The target is S-adenosylmethionine decarboxylase proenzyme from Kyanoviridae, or possibly one domain of it.

Target sequence: MGKHYLLDLYGCEFEVLDNLEFLLQLLVDSALLCGATILNKCYHKFEPQGVTIILLLAESHISIHTVPEKGEAYVDVYTCSIVDPEISCLKIIDEIKPSRHNLRLFDR

The starting binder, an 80-residue minibinder: DLMEEYNRAARMVLRAARFTPERAGEAYEALARVAEQFADDPEVRRLTRRAGEERGDRRKAEVLKLLLLRVAERVQPRRQ

A model of the two together, with the target as the first chain:
Amino acid sequence: MGKHYLLDLYGCEFEVLDNLEFLLQLLVDSALLCGATILNKCYHKFEPQGVTIILLLAESHISIHTVPEKGEAYVDVYTCSIVDPEISCLKIIDEIKPSRHNLRLFDR
Amino acid sequence: DLMEEYNRAARMVLRAARFTPERAGEAYEALARVAEQFADDPEVRRLTRRAGEERGDRRKAEVLKLLLLRVAERVQPRRQ
Repeated sequence: MGKHYLLDLYGCEFEVLDNLEFLLQLLVDSALLCGATILNKCYHKFEPQGVTIILLLAESHISIHTVPEKGEAYVDVYTCSIVDPEISCLKIIDEIKPSRHNLRLFDR
Repeated sequence: DLMEEYNRAARMVLRAARFTPERAGEAYEALARVAEQFADDPEVRRLTRRAGEERGDRRKAEVLKLLLLRVAERVQPRRQ
């Protein structure tokens, strides 16, 4: 059975949410910190703004979708292993520095 | 178990860095214990010393985040 964390971020800086390079490295570091193995990366930088990243992990995935014009981001962290996805969420919160967040956990 | 100690230390460091910098000393003690297993890595030694020498809670938490990333690289099993 897996654990699925849904992390909603609010009050984020536009420039942070529109920075593909920063966000990609952040998700890579977040996967490393929780013990996940990255198999593939898929991402897109939208015009006029917005970033979507999906990391395929050996046991799961991490994804982020940003809405820089609203200061919002939506993160999924899913894993089927003994990996602790809360660590990934905490790293993401620390680096993006939202003014407010909502974190929900679902057992699957 | 080293992985359980690592997971606990990682959560403590990240919570201290973002929410509770006054607990950075506790986070340091937890992470330093894990880091001892990797004392042959000069960067682990350097960052552990730097984190221990920091007197300010926020600065200590920032150095601990650097140490955490380095330790994470060492503690994770490698897949070929």

The site spans two target helices and their neighbouring loops. One helix carries Asp29, Leu32 and Leu33, and the other mixes nonpolar Ile87, Leu90 and Ile93 with charged Glu86, Lys91, Asp94 and Glu95. The binder meets them with its helices 1 and 4. All structures and effects described here come from a prediction model, so real binding may differ.

Each round makes swaps in the binder and is compared with the working design, the best so far.

Problem: What do L69F and Q76N, both in helix 4, do to the starting design?

Solution: They are expected to help. Phe69 covers the target's Asp29 and Leu33, as leucine did. The shorter Asn76 stays against target Gly35 but loses the hydrogen bond to the Leu32 backbone. Binder Phe19 gains a contact with target Ile93, while other contacts disappear, so the gain has no clear explanation. Both swaps enter the working design.

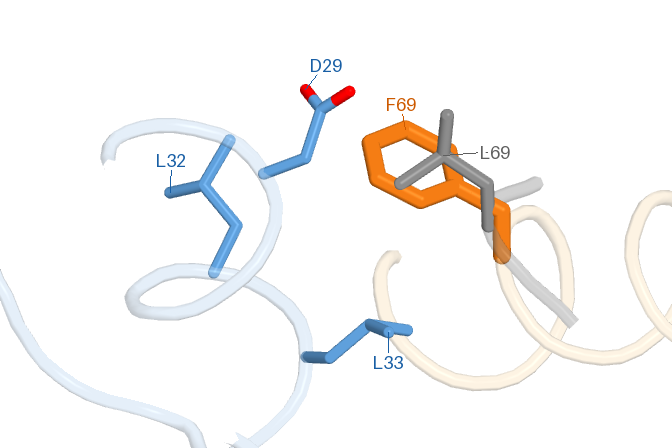
L69F beside target Asp29, Leu32 and Leu33, with the old side chain gray, the new one orange and target residues blue. Here and below, any dashes link polar atoms that lie close in one sampled model; the text goes by what most predictions agree on, which may be fewer bonds.

Problem: How does the binder fare with R15L in helix 1 and P77E in helix 4?

Solution: It is more likely to bind, by the model. Leu15 gives up arginine's salt bridge with target Glu86 but offers a nonpolar partner to Leu90. Binder Arg11 takes over that bridge, leaving Asp84, and binder Asn76 and Arg79 gain backbone hydrogen bonds. Position 77 stays off the target, though removing proline may steady the helix. Both swaps are kept.

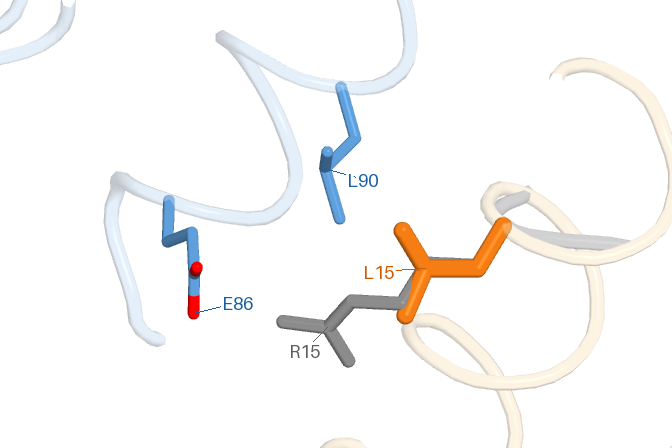
R15L with target Glu86 and Leu90.

Problem: What follows from L14M and L68I?

Solution: The pair is expected to hurt. Binder Leu14 rests against target Ile87, Leu90 and Lys91, whereas methionine trades Ile87 for Asp94, a poorer match for a nonpolar chain. Ile68 still meets target Leu33. The lost Ile87 contact is a plausible cause, and neither swap is kept.

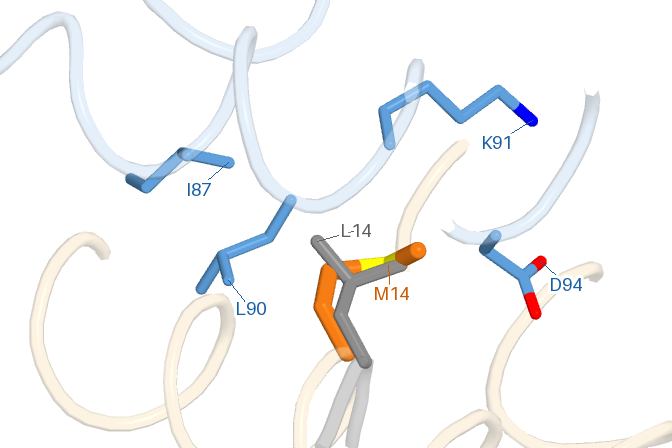
L14M among target Ile87, Leu90, Lys91 and Asp94.

Problem: What happens when L15V and A17G shorten two side chains in helix 1?

Solution: Binding becomes less likely, by the model. Val15 still reaches target Leu90, and position 17 only grazes Asp94 before and after. The contacts do not explain the drop, but both new residues favor helices less than the old ones. The working design stands.

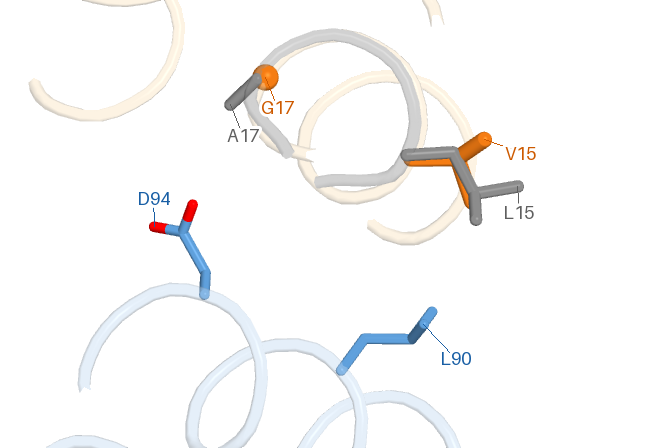
L15V and A17G near target Leu90 and Asp94.

Problem: What comes of F69L, V75I and N76Q, which restore two original residues and add a new one?

Solution: Together they are expected to help. Leu69 touches target Leu33 as well as Asp29 and Leu32, the two that phenylalanine was reaching. Gln76 lies against Leu32 and moves its hydrogen bond from that residue's backbone to Ala36's. Binder Asn7 gains contacts with Val83 and Asp84, and Lys65 regains a salt bridge with Glu95. Position 75 stays clear of the target, so any effect there is probably indirect. All three swaps are kept. Since the opposite swaps at 69 and 76 were also favored earlier, context may matter.

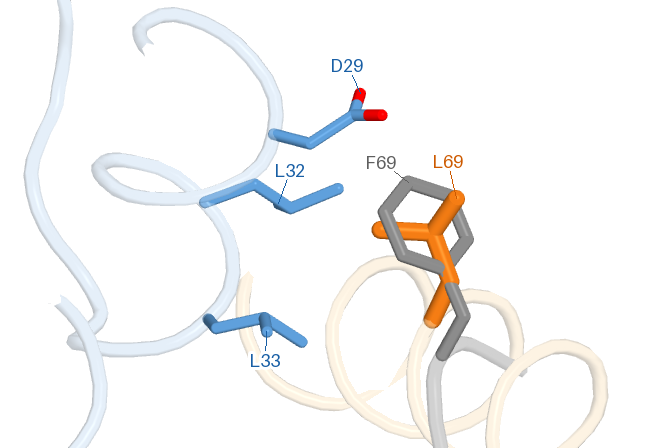
F69L against target Asp29, Leu32 and Leu33.

Problem: How do E73S and Q76R affect the interface?

Solution: The model expects them to hurt. Binder Glu73 leans on target Leu32, which serine seems too short to reach. Arg76 bonds to the Leu32 backbone instead of Ala36's and touches Gly35. Binder Leu69 also loses Leu32, and Asn7 loses its contacts, suggesting a looser fit. Both swaps are dropped.

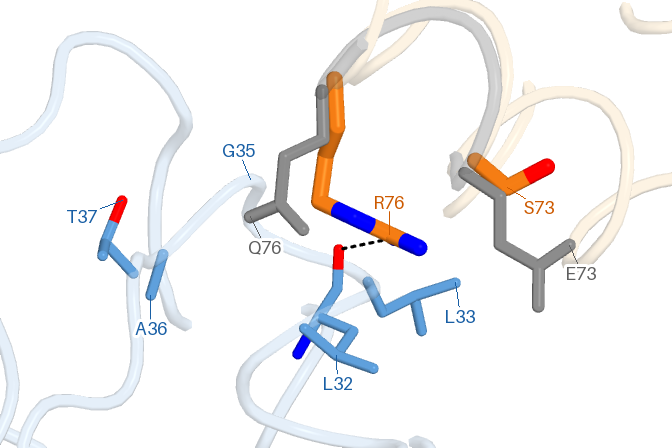
Q76R and E73S near target Leu32, Leu33, Gly35, Ala36 and Thr37.

Problem: What is the effect of N7D and F19W in helix 1?

Solution: The binder is far less likely to bind, by the model, and its pose changes. Asn7 touched target Val83 and hydrogen-bonded to the Asp84 backbone, but Asp7 merely brushes Phe46. A negative charge may be unwelcome near Asp84. The bulkier Trp19 also loses phenylalanine's contact with target Ile93. Neither swap stays.

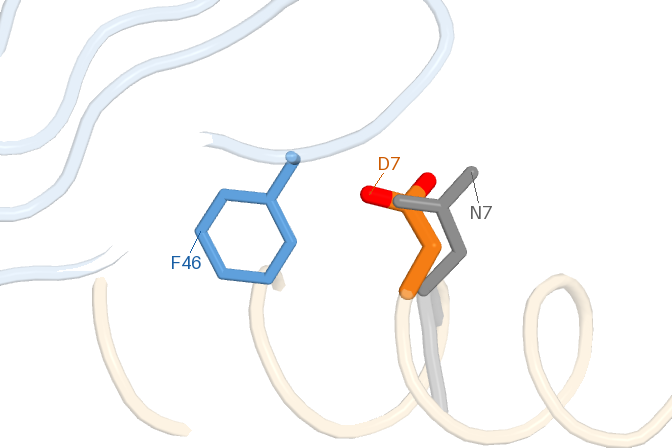
N7D near target Phe46, with the old binder laid onto the new pose.

Problem: Where do Y6Q and R18A leave the design?

Solution: They are expected to hurt badly, and the model cannot place the binder reliably. Tyr6 had touched target Val83 and hydrogen-bonded to the Leu33 backbone. Arg18 had stretched along Ile93, Asp94 and Lys97 to bond with the Pro98 backbone, a reach alanine lacks. Either loss could be responsible, and the working design is unchanged.

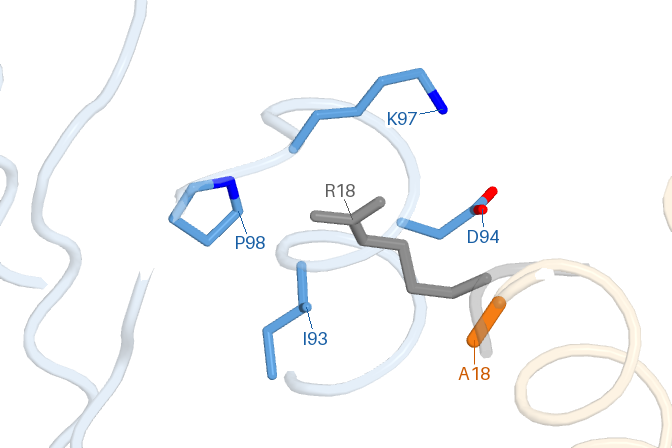
R18A by target Ile93, Asp94, Lys97 and Pro98, with the variant laid onto the earlier pose.

Problem: Binder Arg18 sits near the similarly charged target Lys97. What results from R18E with L14M and L15I?

Solution: By the model, binding is much less likely, and no dependable pose emerges. Glutamate might complement Lys97, but it would also approach Asp94 and cannot donate arginine's hydrogen bond. The other swaps alter both binder leucines against target Leu90, so the blame cannot be assigned. All are discarded.

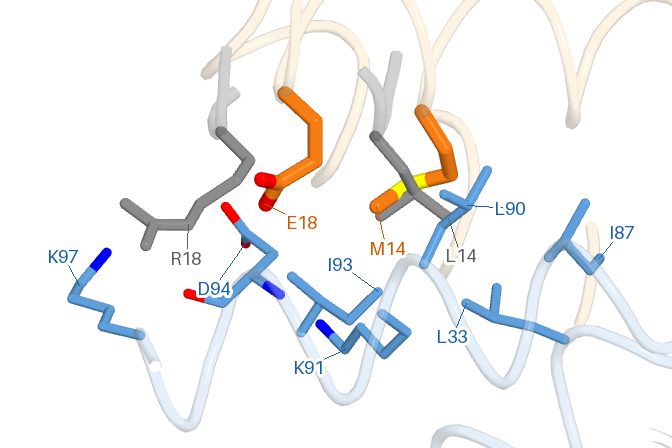
R18E and L14M with target residues including Ile87, Leu90, Asp94 and Lys97.

Problem: What do L66G and E73I do in helix 4?

Solution: They are expected to hurt. Though nonpolar, Ile73 fails to keep glutamate's contact with target Leu32. Position 66 makes no lasting target contact, but glycine may weaken the helix. Binder Gln76 shifts from Leu32 and Ala36 to Gly35 and Thr37, and Leu69 loses Asp29. The swaps are set aside.

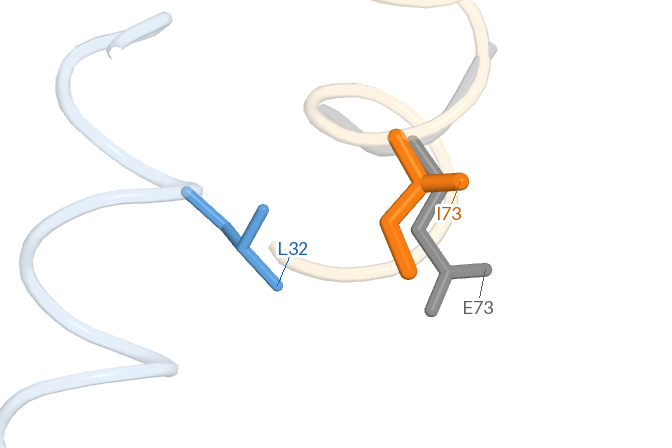
E73I beside target Leu32.

Problem: How does the combination of R11K, R18D and R79T fare?

Solution: It is expected to hurt greatly. Lys11 keeps the salt bridge to target Glu86, adds one to Asp84 and touches Ile87 and Leu90. However, Asp18 loses arginine's whole hold on the target, and Thr79 loses the hydrogen bond to the Gly35 backbone. Binder Phe19 and Lys65 lose contacts too. These losses probably outweigh anything lysine adds, and none of the swaps is kept.

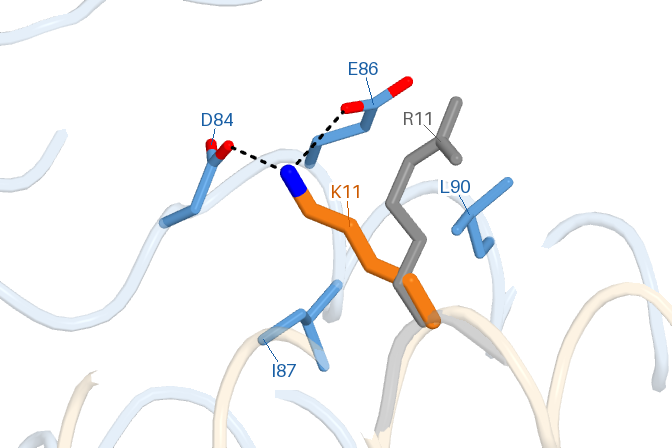
R11K with target Asp84, Glu86, Ile87 and Leu90.

Problem: What happens with N7F and E73I?

Solution: The model finds binding far less likely and puts the binder in another pose. Phe7 leaves target Val83 and Asp84 for a patch including Tyr43, His44 and Phe46, while Ile73 meets Leu56 instead of Leu32. Phenylalanine cannot make asparagine's side-chain hydrogen bond, which may help set the original orientation. The working design remains.

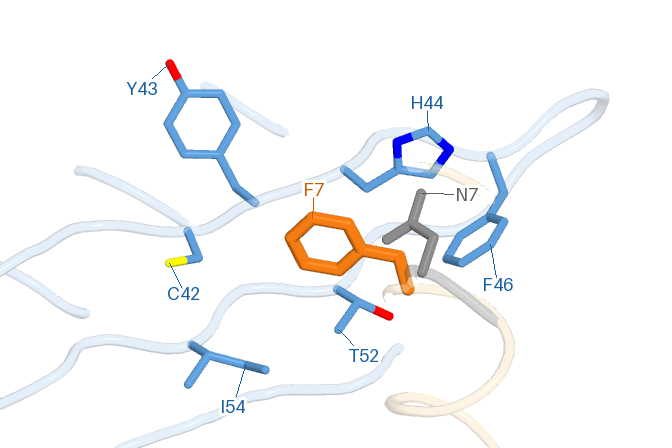
N7F near target Tyr43, His44 and Phe46, with the old binder laid onto the new pose.

Problem: What do Y6D, L15I and L68I bring?

Solution: They are expected to do great harm, leaving the binder's position uncertain. Aspartate lacks the ring and reach with which Tyr6 spans target Val83 and Leu33. The isoleucines, replacing leucines against target Leu90 and Leu33, branch close to the backbone and may suit the helices less well. All three are dropped.

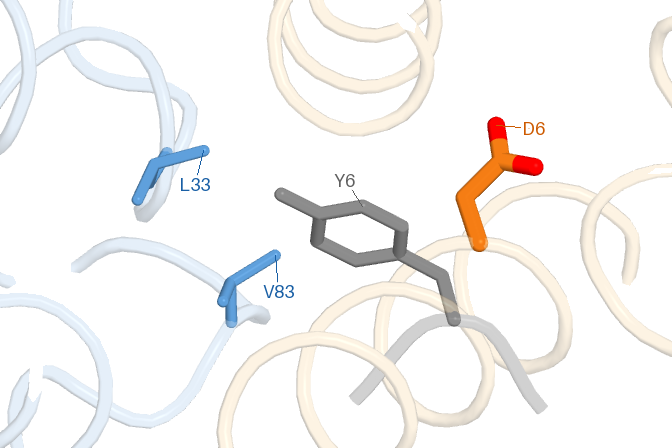
Y6D by target Leu33 and Val83, with the variant laid onto the earlier pose.

Problem: How does the design respond to R11D, K65R and R79F?

Solution: It is much less likely to bind, by the model, which settles on no trustworthy placement. Asp11 would put a negative charge where arginine paired with target Glu86, and Phe79 has no side-chain donor for the Gly35 backbone. Arg65 preserves the charge that lysine offered Asp94 and Glu95, making it the least obvious suspect. None is carried forward.

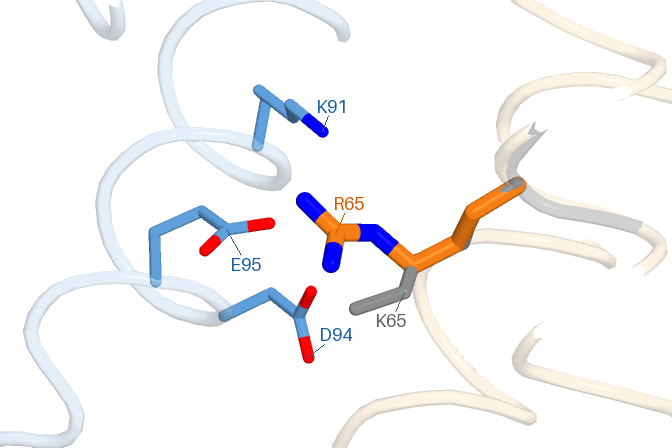
K65R near target Lys91, Asp94 and Glu95, with the variant laid onto the earlier pose.

Problem: What is the result of pairing L15M with E73I?

Solution: The pair is expected to hurt severely. Met15 still touches target Leu90, while Ile73 again misses Leu32. Binder Tyr6, Phe19 and Leu69 lose their contacts with Val83, Ile93 and Asp29, respectively. This suggests both helices sit less snugly, though it may not explain so large a drop. Neither swap is adopted.

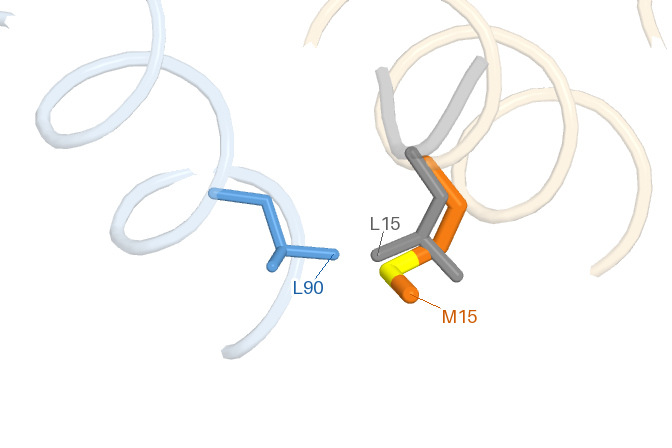
L15M against target Leu90.

Problem: What about R11H and E73W?

Solution: Binding is far less likely, by the model, and the pose is unresolved. Histidine is shorter than arginine and mostly neutral, a poor substitute in the salt bridge with target Glu86. Tryptophan may be too bulky where Glu73 met target Leu32. Both are discarded.

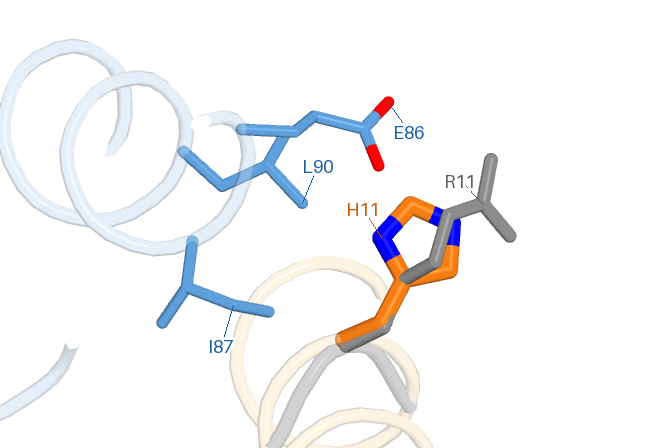
R11H near target Glu86, Ile87 and Leu90, with the variant laid onto the earlier pose.

The best design overall comes from the fifth round and differs from the start by R15L, V75I and P77E. By the model, it is far more likely to bind than the start, and its interface is confidently predicted.

Final sequence: DLMEEYNRAARMVLLAARFTPERAGEAYEALARVAEQFADDPEVRRLTRRAGEERGDRRKAEVLKLLLLRVAERIQERRQ

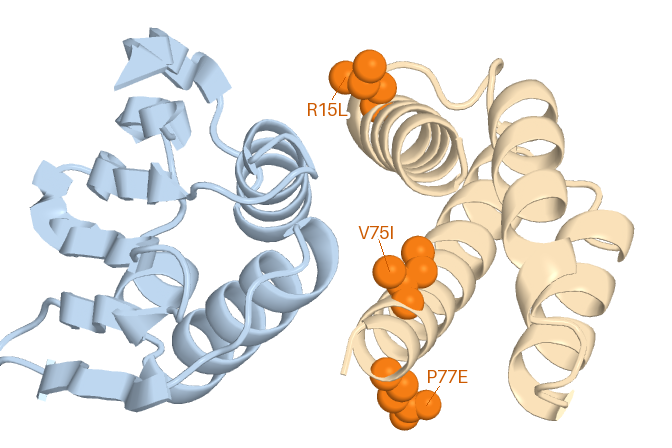
The final complex, with the target pale blue, the binder pale orange and side chains that differ from the start as orange spheres.

The predictions favor a nonpolar centre, with binder Leu14 and Leu15 against the target's Ile87 and Leu90 patch, Phe19 against Ile93, and Leu68, Leu69 and Ala72 over its Leu32 and Leu33 patch. Around this they favor long, positive side chains, with binder Arg11 facing Glu86, Lys65 facing Asp94 and Glu95, and Arg18 reaching past Ile93 to Pro98. Binder Tyr6, Asn7, Gln76 and Arg79 supply hydrogen bonds to the target backbone, and Glu73 rests against Leu32.

Because swaps always came in groups, the cautions are inferences. The predictions argue against acidic residues at binder positions 6, 7, 11 and 18, shortening Arg18, replacing Glu73 with serine, isoleucine or tryptophan, and putting glycine in the binding helices.